Engineer: The target is a LuxR C-terminal-related transcriptional regulator from a Pseudomonadota bacterium, possibly just one domain: MPTETTQTHQGQGPNPGKELIENTTPNCRPNRHKPQAAASVKVTPREQEILSMVAKGQTSKMMGEHLGLSIRTIERHRANLLKKFSQKNSIALIQTALRHGLL

The starting nanobody is: EVQLQESGGGLVQAGGSLRLSCAASGSISSAKLMGWYRQAPGKQREVVAVITLQGNEFYVDSVKGRFTISRDNAKNTVYLQMNSLKPEDTAVYYCNVQWRSGGYREEWGKGTLVTVSS

In silico complex, binder last:
């Protein structure tokens, strides 16, 4: 799903809802099982800060220096974000965060 | 709707280089994320490299130092320079572009085959 709410002047035809999500013909691969309601996943303000820094390519050390947190604490937040979105790496996390409107 | 067309694939010996291009039929200047993915026979499609609107580049570990992604918004094209190619890089490579203007949209290219012989 999600459907696209398409700008009227994009020149694009109907953006059917099943896209990716759709549900998409979707996605039955190993990607199991999927979390639903992906659009409703929420992050805390701290998680949002970390997600934005991941998208900028910052290391856990740099995030710790920015936020006044230990590297271990940053790594735990990053691991929790990966688990929350069911993703295995930062690229997949960034991609999924973009789908959810968090980036 | 934007269409993506990859080119630049082919057969190359290990240690060689190829440059893939992905030409979009419309503007990519507002695309939030663009990237290259690959699928080897019998395997799932996996990410190779992505680049954000702000120019931040991300690579899977197996290609760091060998591959470079770039985007040229004026030509509506994203590139993957692949150096020091290995047989394990053999796959169909796909371009992907994601937008959020007016809602989420994503497009995939049809793929270009890269074969690296030992």
């Amino acid at each position: 799903m999600p459907t696209e709410t398409t700008q009227t002047h994009q020149g694009q035809g109907p953006n059917p809802g099943k896209e990716l999500i759709e549900n998409t013909t979707p996605n039955c691969r190993p990607n199991r099982h999927k979390p639903q309601a992906a659009a409703s996943v929420k992050v805390t303000p701290r998680e949002q800060e970390i997600l934005s820094m991941v998208a900028k390519g910052q290391t856990s050390k740099m995030m710790g220096e920015h936020l006044g947190l230990s590297i271990r604490t940053i790594e735990r937040h990053r691991a929790n974000l990966l688990k929350k979105f069911s993703q295995k790496n930062s690229i997949a996390l960034i991609q999924t965060a973009l789908r959810h409107g968090l980036l | 709707e934007v269409q993506l067309q990859e080119s630049g694939g082919g057969l190359v010996q290990a240690g060689g280089s190829l440059r893939l291009s992905c030409a979009a039929s419309g503007s990519i200047s507002s695309a939030k994320l663009m990237g290259w993915y690959r699928q080897a026979p019998g395997k799932q499609r996996e990410v190779v490299a992505v680049i954000t609107l702000q120019g931040n580049e991300f690579y899977v570990d197996s290609v760091k130092g060998r591959f470079t992604i770039s985007r040229d918004n004026a030509k509506n094209t994203v590139y993957l320079q692949m150096n020091s190619l290995k047989p394990e890089d053999t796959a169909v490579y796909y371009c992907n572009v994601q937008w959020r203007s007016g809602g989420y949209r994503e497009e995939w290219g049809k793929g270009t085959l890269v074969t690296v012989s030992s």

Where do they meet?

Analyst: On a mostly helical target surface comprising Ala55, Lys56, Gly57, Ile91, Ile94, Gln95, Leu98 and Arg99. All three binder CDRs and some framework residues touch it. Numbering is sequential along each chain. The structures and the effect of every edit are computed, not measured.

Engineer: Each mutant builds on the best design so far, the parent. What does Phe58Asp/Gly103Lys/Glu106Leu do?

Analyst: Predicted binding is weaker. The binder's Phe58, in CDR2, lies against target Ala55, Gly57, Ile91 and Ile94, while the two CDR3 positions make little or no contact. The mutant has no reliable pose. Placing a charge on that nonpolar patch is a plausible cause.

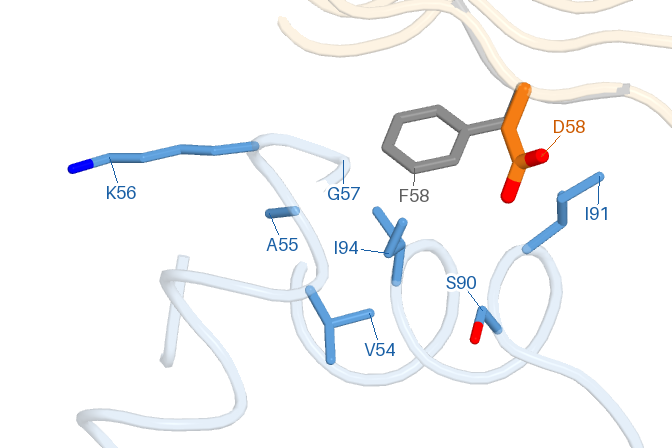
Phe58Asp near target Ala55, Ile91 and Ile94, with the old side chain gray, the new one orange and target residues blue. Dashes in these pictures mark polar contacts in a single prediction; a bond that most other predictions lack is treated as absent in the text.

Engineer: And Val50Trp/Glu107Tyr?

Analyst: The modelled interface deteriorates, leaving no trustworthy placement. CDR2's Val50 rests on target Ile91, where tryptophan may be too bulky. CDR3's Glu107 has no consistent contact in the parent.

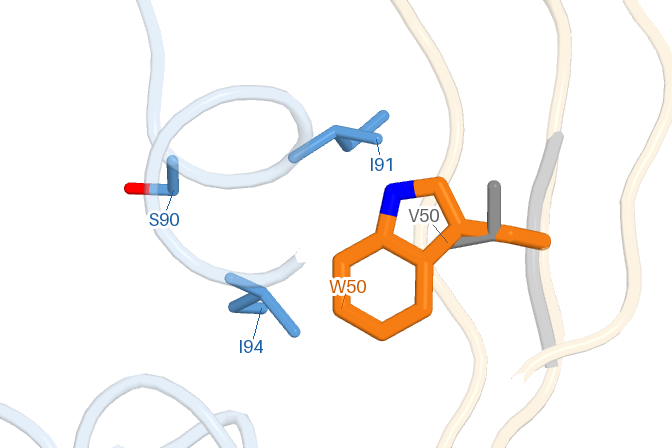
Val50Trp beside target Ser90, Ile91 and Ile94.

Engineer: What about Leu33Phe/Asn56His?

Analyst: This pair weakens predicted binding. In the parent, CDR1's Leu33 touches target Gln95, and CDR2's Asn56 touches target Lys56. Either new ring might fit poorly, but the pose is too uncertain to tell.

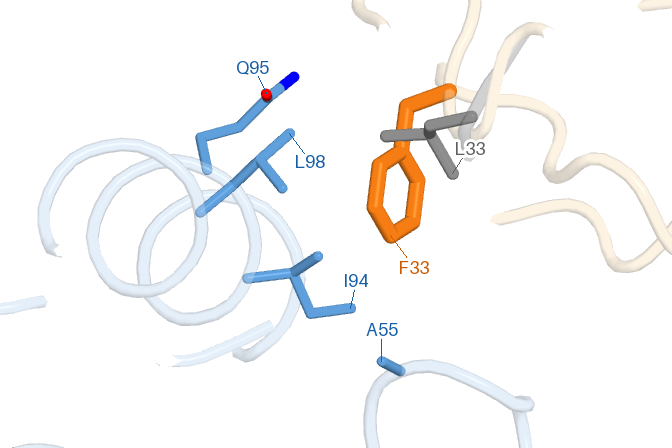
Leu33Phe near target Ile94, Gln95 and Leu98.

Engineer: How does Phe58Leu/Arg100Tyr/Gly102Gln fare?

Analyst: Predicted binding is stronger, and this becomes the parent. The pose shifts, with binder Leu58 covering a smaller patch, target Val54 and Ile91. In CDR3, Tyr100 keeps arginine's contact with target Leu98 and adds Arg99, while Gln102 now grazes target Lys34. Replacing a positive charge with a ring may suit the neighborhood of Arg99, though no edit is isolated.

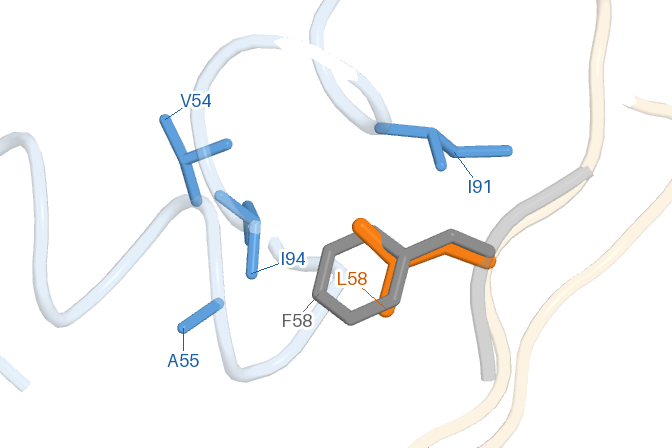
Phe58Leu among target Val54, Ala55, Ile91 and Ile94.

Engineer: What happens with Tyr100His/Tyr104Trp?

Analyst: The modelled interface deteriorates. As the pose shifts, binder His100 leaves target Leu98 and Arg99 to hydrogen-bond with the target's Asn31 backbone. CDR3's Trp104 lies against Leu98 and Arg99 but lacks tyrosine's hydrogen bond to Arg99, which binder Gln98 now bonds to. The new bonds apparently fail to make up for the losses.

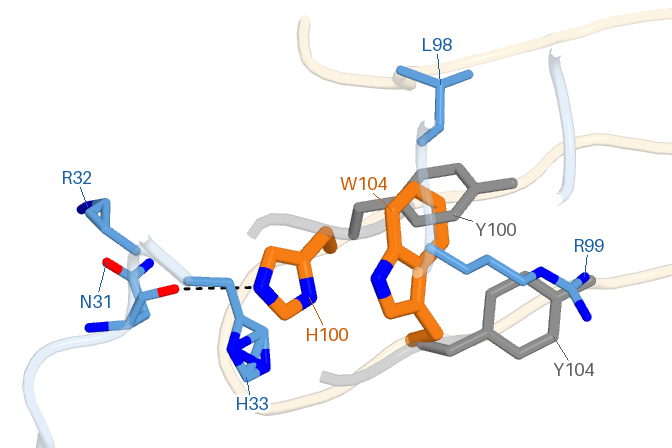
Tyr104Trp and Tyr100His with target Asn31, Leu98 and Arg99.

Engineer: And Asn56Glu/Glu57Phe, in CDR2?

Analyst: Predicted binding is much weaker. In the parent, Asn56 meets target Lys56 and Glu57 only brushes target Gly57. Glutamate might be expected to pair with the lysine, but no dependable pose emerges, and the contacts don't explain why.

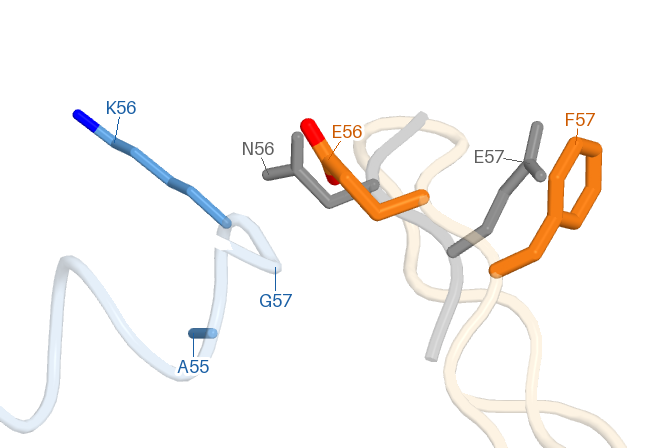
Asn56Glu and Glu57Phe by target Ala55, Lys56 and Gly57.

Engineer: What of Val50Ala/Asn56Asp/Leu58Ile?

Analyst: The modelled interface deteriorates sharply, in a shifted pose. Binder Ala50 still touches target Ile91, Asp56 still touches target Lys56, and Ile58 keeps Ile91 while trading Val54 for Ile94. Such similar contacts explain little, though alanine offers less nonpolar surface than valine.

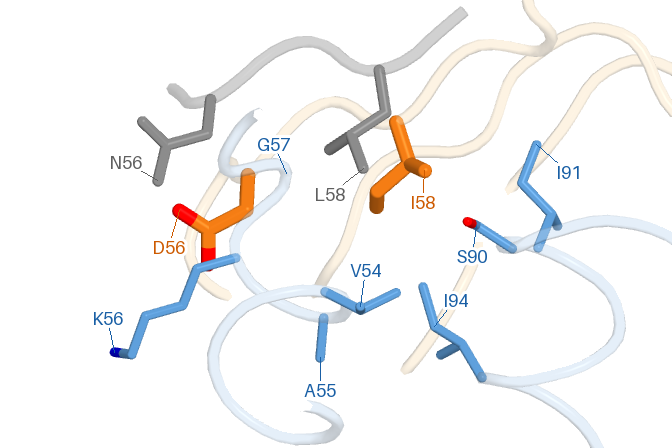
Leu58Ile and Asn56Asp near target Val54, Lys56, Ile91 and Ile94.

Engineer: How about Val50Asp/Tyr100Val?

Analyst: Predicted binding becomes far weaker, with no credible pose. Aspartate puts a charge where valine meets target Ile91, and Val100 lacks the ring that spans target Leu98 and Arg99. Either could be costly.

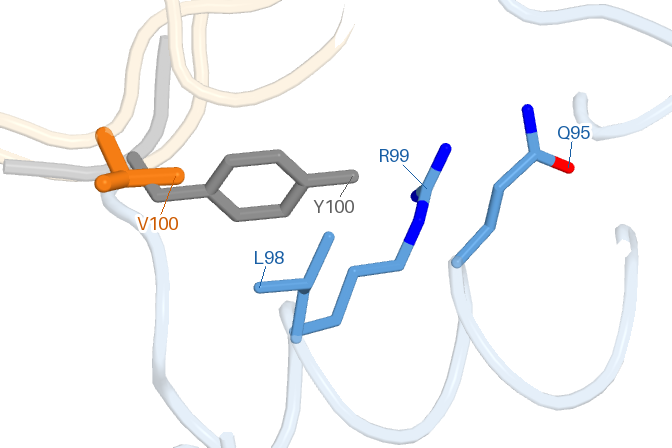
Tyr100Val beside target Gln95, Leu98 and Arg99.

Engineer: What does Asn56Tyr/Tyr104Phe give?

Analyst: The modelled interface improves, so both edits carry forward. The pose shifts, and binder Tyr56 keeps the contact with target Lys56, perhaps offering its long side chain more surface. Phe104 stays against target Arg99 without tyrosine's hydrogen bond, so that bond looks dispensable in this combination.

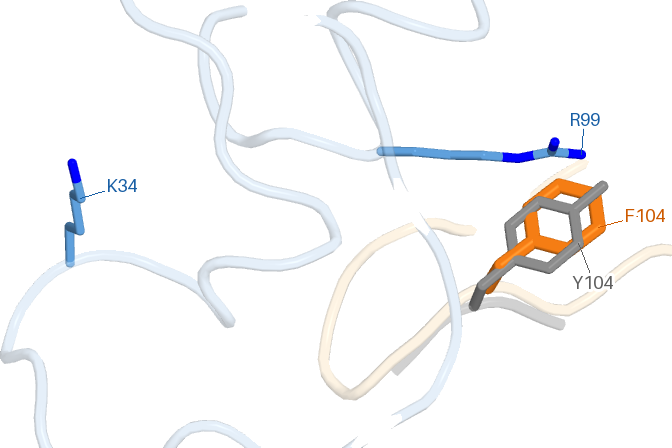
Tyr104Phe with target Lys34 and Arg99.

Engineer: And Leu58Asp/Tyr100Gln?

Analyst: Predicted binding is much weaker, and the binder sits differently. Leu58 by now touches target Ile91 and Ile94, but aspartate keeps only Ile91. Gln100 exchanges tyrosine's packing against target Leu98 and Arg99 for a hydrogen bond to the Leu98 backbone and contact with target Gly101. Lost nonpolar packing is a likely cost.

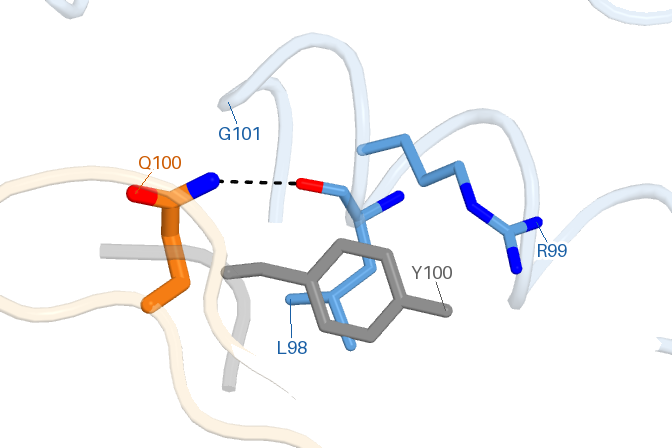
Tyr100Gln near target Leu98, Arg99 and Gly101.

Engineer: What about Tyr56Asn/Tyr100Arg/Phe104Tyr?

Analyst: The modelled interface deteriorates greatly with these reversions. In a shifted pose, binder Asn56 still meets target Lys56. Arg100 keeps target Leu98 and loses Arg99, reaching target Gly101 and bonding to the target's Leu103 backbone. Tyr104 regains its bond to Arg99 and adds Leu98. Binder Lys32, Leu33 and Tyr37 gain contacts, while binder Gln98 loses a hydrogen bond to target Gln95. Extra contacts need not mean a better fit.

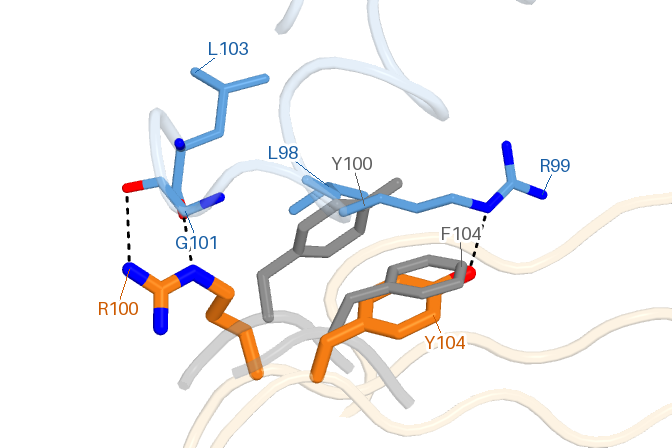
Tyr100Arg and Phe104Tyr with target Leu98, Arg99, Gly101 and Leu103.

Engineer: And Thr52Asn/Tyr56Asn/Tyr100Arg?

Analyst: Far weaker binding is predicted, and the placement is unreliable. CDR2's Thr52 only skims target Ala55, so removing the rings that meet target Lys56, Leu98 and Arg99 seems the likelier cause.

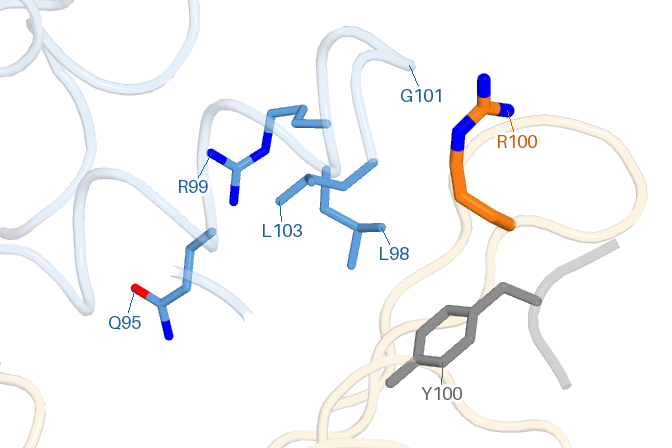
Tyr100Arg near target Leu98, Arg99, Gly101 and Leu103.

Engineer: How does Leu33Ile/Tyr100Phe/Phe104Leu do?

Analyst: The modelled interface deteriorates badly, with no convincing pose. In the parent, Leu33 touches target Gln95 and Leu98, Tyr100 touches Leu98 and Arg99, and Phe104 touches Arg99. The edits look mild, but they alter branching, remove a hydroxyl and remove a ring around one small patch.

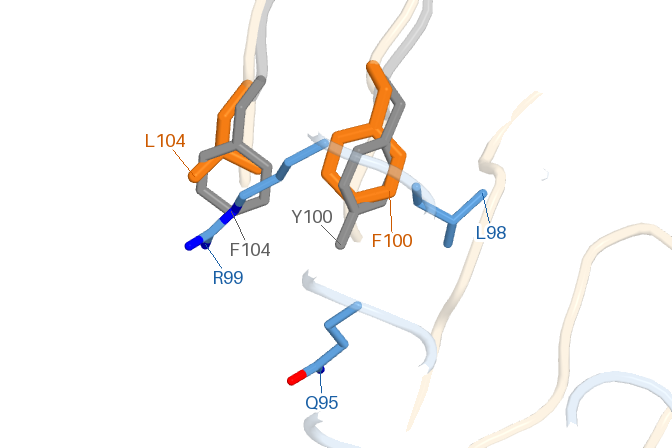
Tyr100Phe and Phe104Leu beside target Gln95, Leu98 and Arg99.

Engineer: What about Gln54Glu/Glu106Gln?

Analyst: Predicted binding is stronger, making this the parent. The binder adopts a different pose, yet neither position 54 in CDR2 nor 106 in CDR3 consistently touches the target, before or after. Contacts don't explain the gain.

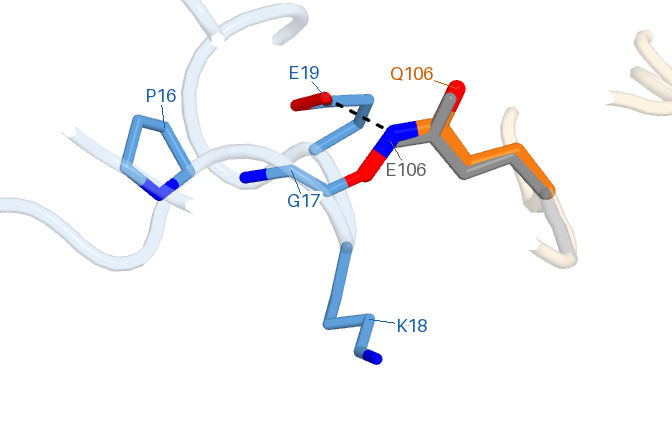
Glu106Gln with target Pro16, Gly17, Lys18 and Glu19.

Engineer: And Phe104Trp/Gln106Glu?

Analyst: Predicted binding turns much weaker, and the pose changes. Binder Trp104 adds target Leu98 to phenylalanine's Arg99 contact, and the previously free position 106 just grazes Arg99. The larger ring may displace the loop, but the restored charge could also matter.

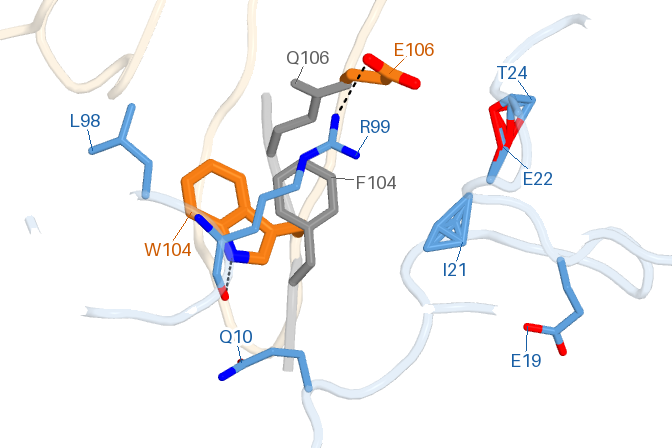
Phe104Trp and Gln106Glu with target Glu19, Glu22, Leu98 and Arg99.

Engineer: What does Tyr100His/Phe104Trp do?

Analyst: The modelled interface deteriorates steeply, again in another pose. Binder His100 has no lasting contact where tyrosine covers target Leu98 and Arg99. Trp104 now touches both, apparently without compensating.

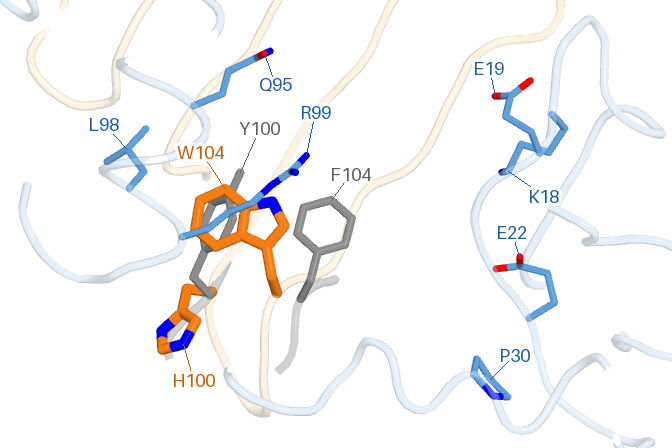
Phe104Trp and Tyr100His with target Gln95, Leu98 and Arg99.

Engineer: Which design comes out best?

Analyst: The one carrying Gln54Glu/Asn56Tyr/Phe58Leu/Arg100Tyr/Gly102Gln/Tyr104Phe/Glu106Gln. Its interface is confidently modelled, and its predicted binding is far stronger than the starting design's: EVQLQESGGGLVQAGGSLRLSCAASGSISSAKLMGWYRQAPGKQREVVAVITLEGYELYVDSVKGRFTISRDNAKNTVYLQMNSLKPEDTAVYYCNVQWYSQGFRQEWGKGTLVTVSS

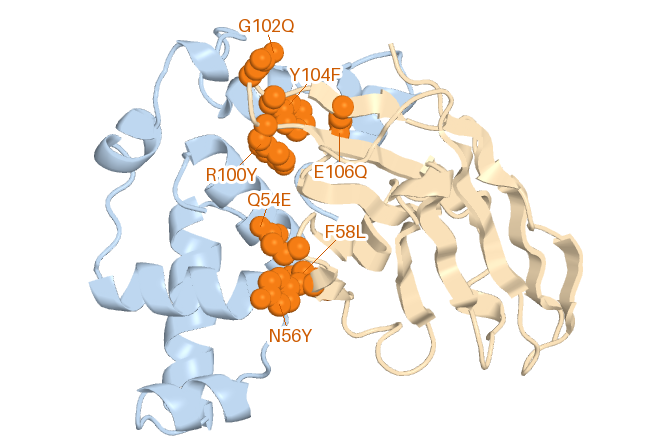
The final complex, target pale blue and binder pale orange, with side chains that differ from the start as orange spheres.

Engineer: So what does this target want from a binder?

Analyst: The predictions favor medium-sized nonpolar side chains around target Ile91, supplied by framework Val47 and CDR2's Val50 and Leu58, which also reaches target Ala55. They favor rings against the basic residues: binder Tyr56 on target Lys56, Tyr100 across target Leu98 and Arg99, and Phe104 on Arg99. Target Gln95 takes hydrogen bonds from binder Tyr37 and Gln98. Binder Leu33 lies against Gln95 and Leu98, Lys32 against Leu98, and framework Arg45 against target His9.

The predictions disfavor aspartate at binder positions 50 and 58, alanine or tryptophan at 50, acids at 56, tryptophan at 104, and replacing Leu33 or Tyr100. Every mutant combines edits, so these preferences are inferences, and whether any design really binds remains unknown.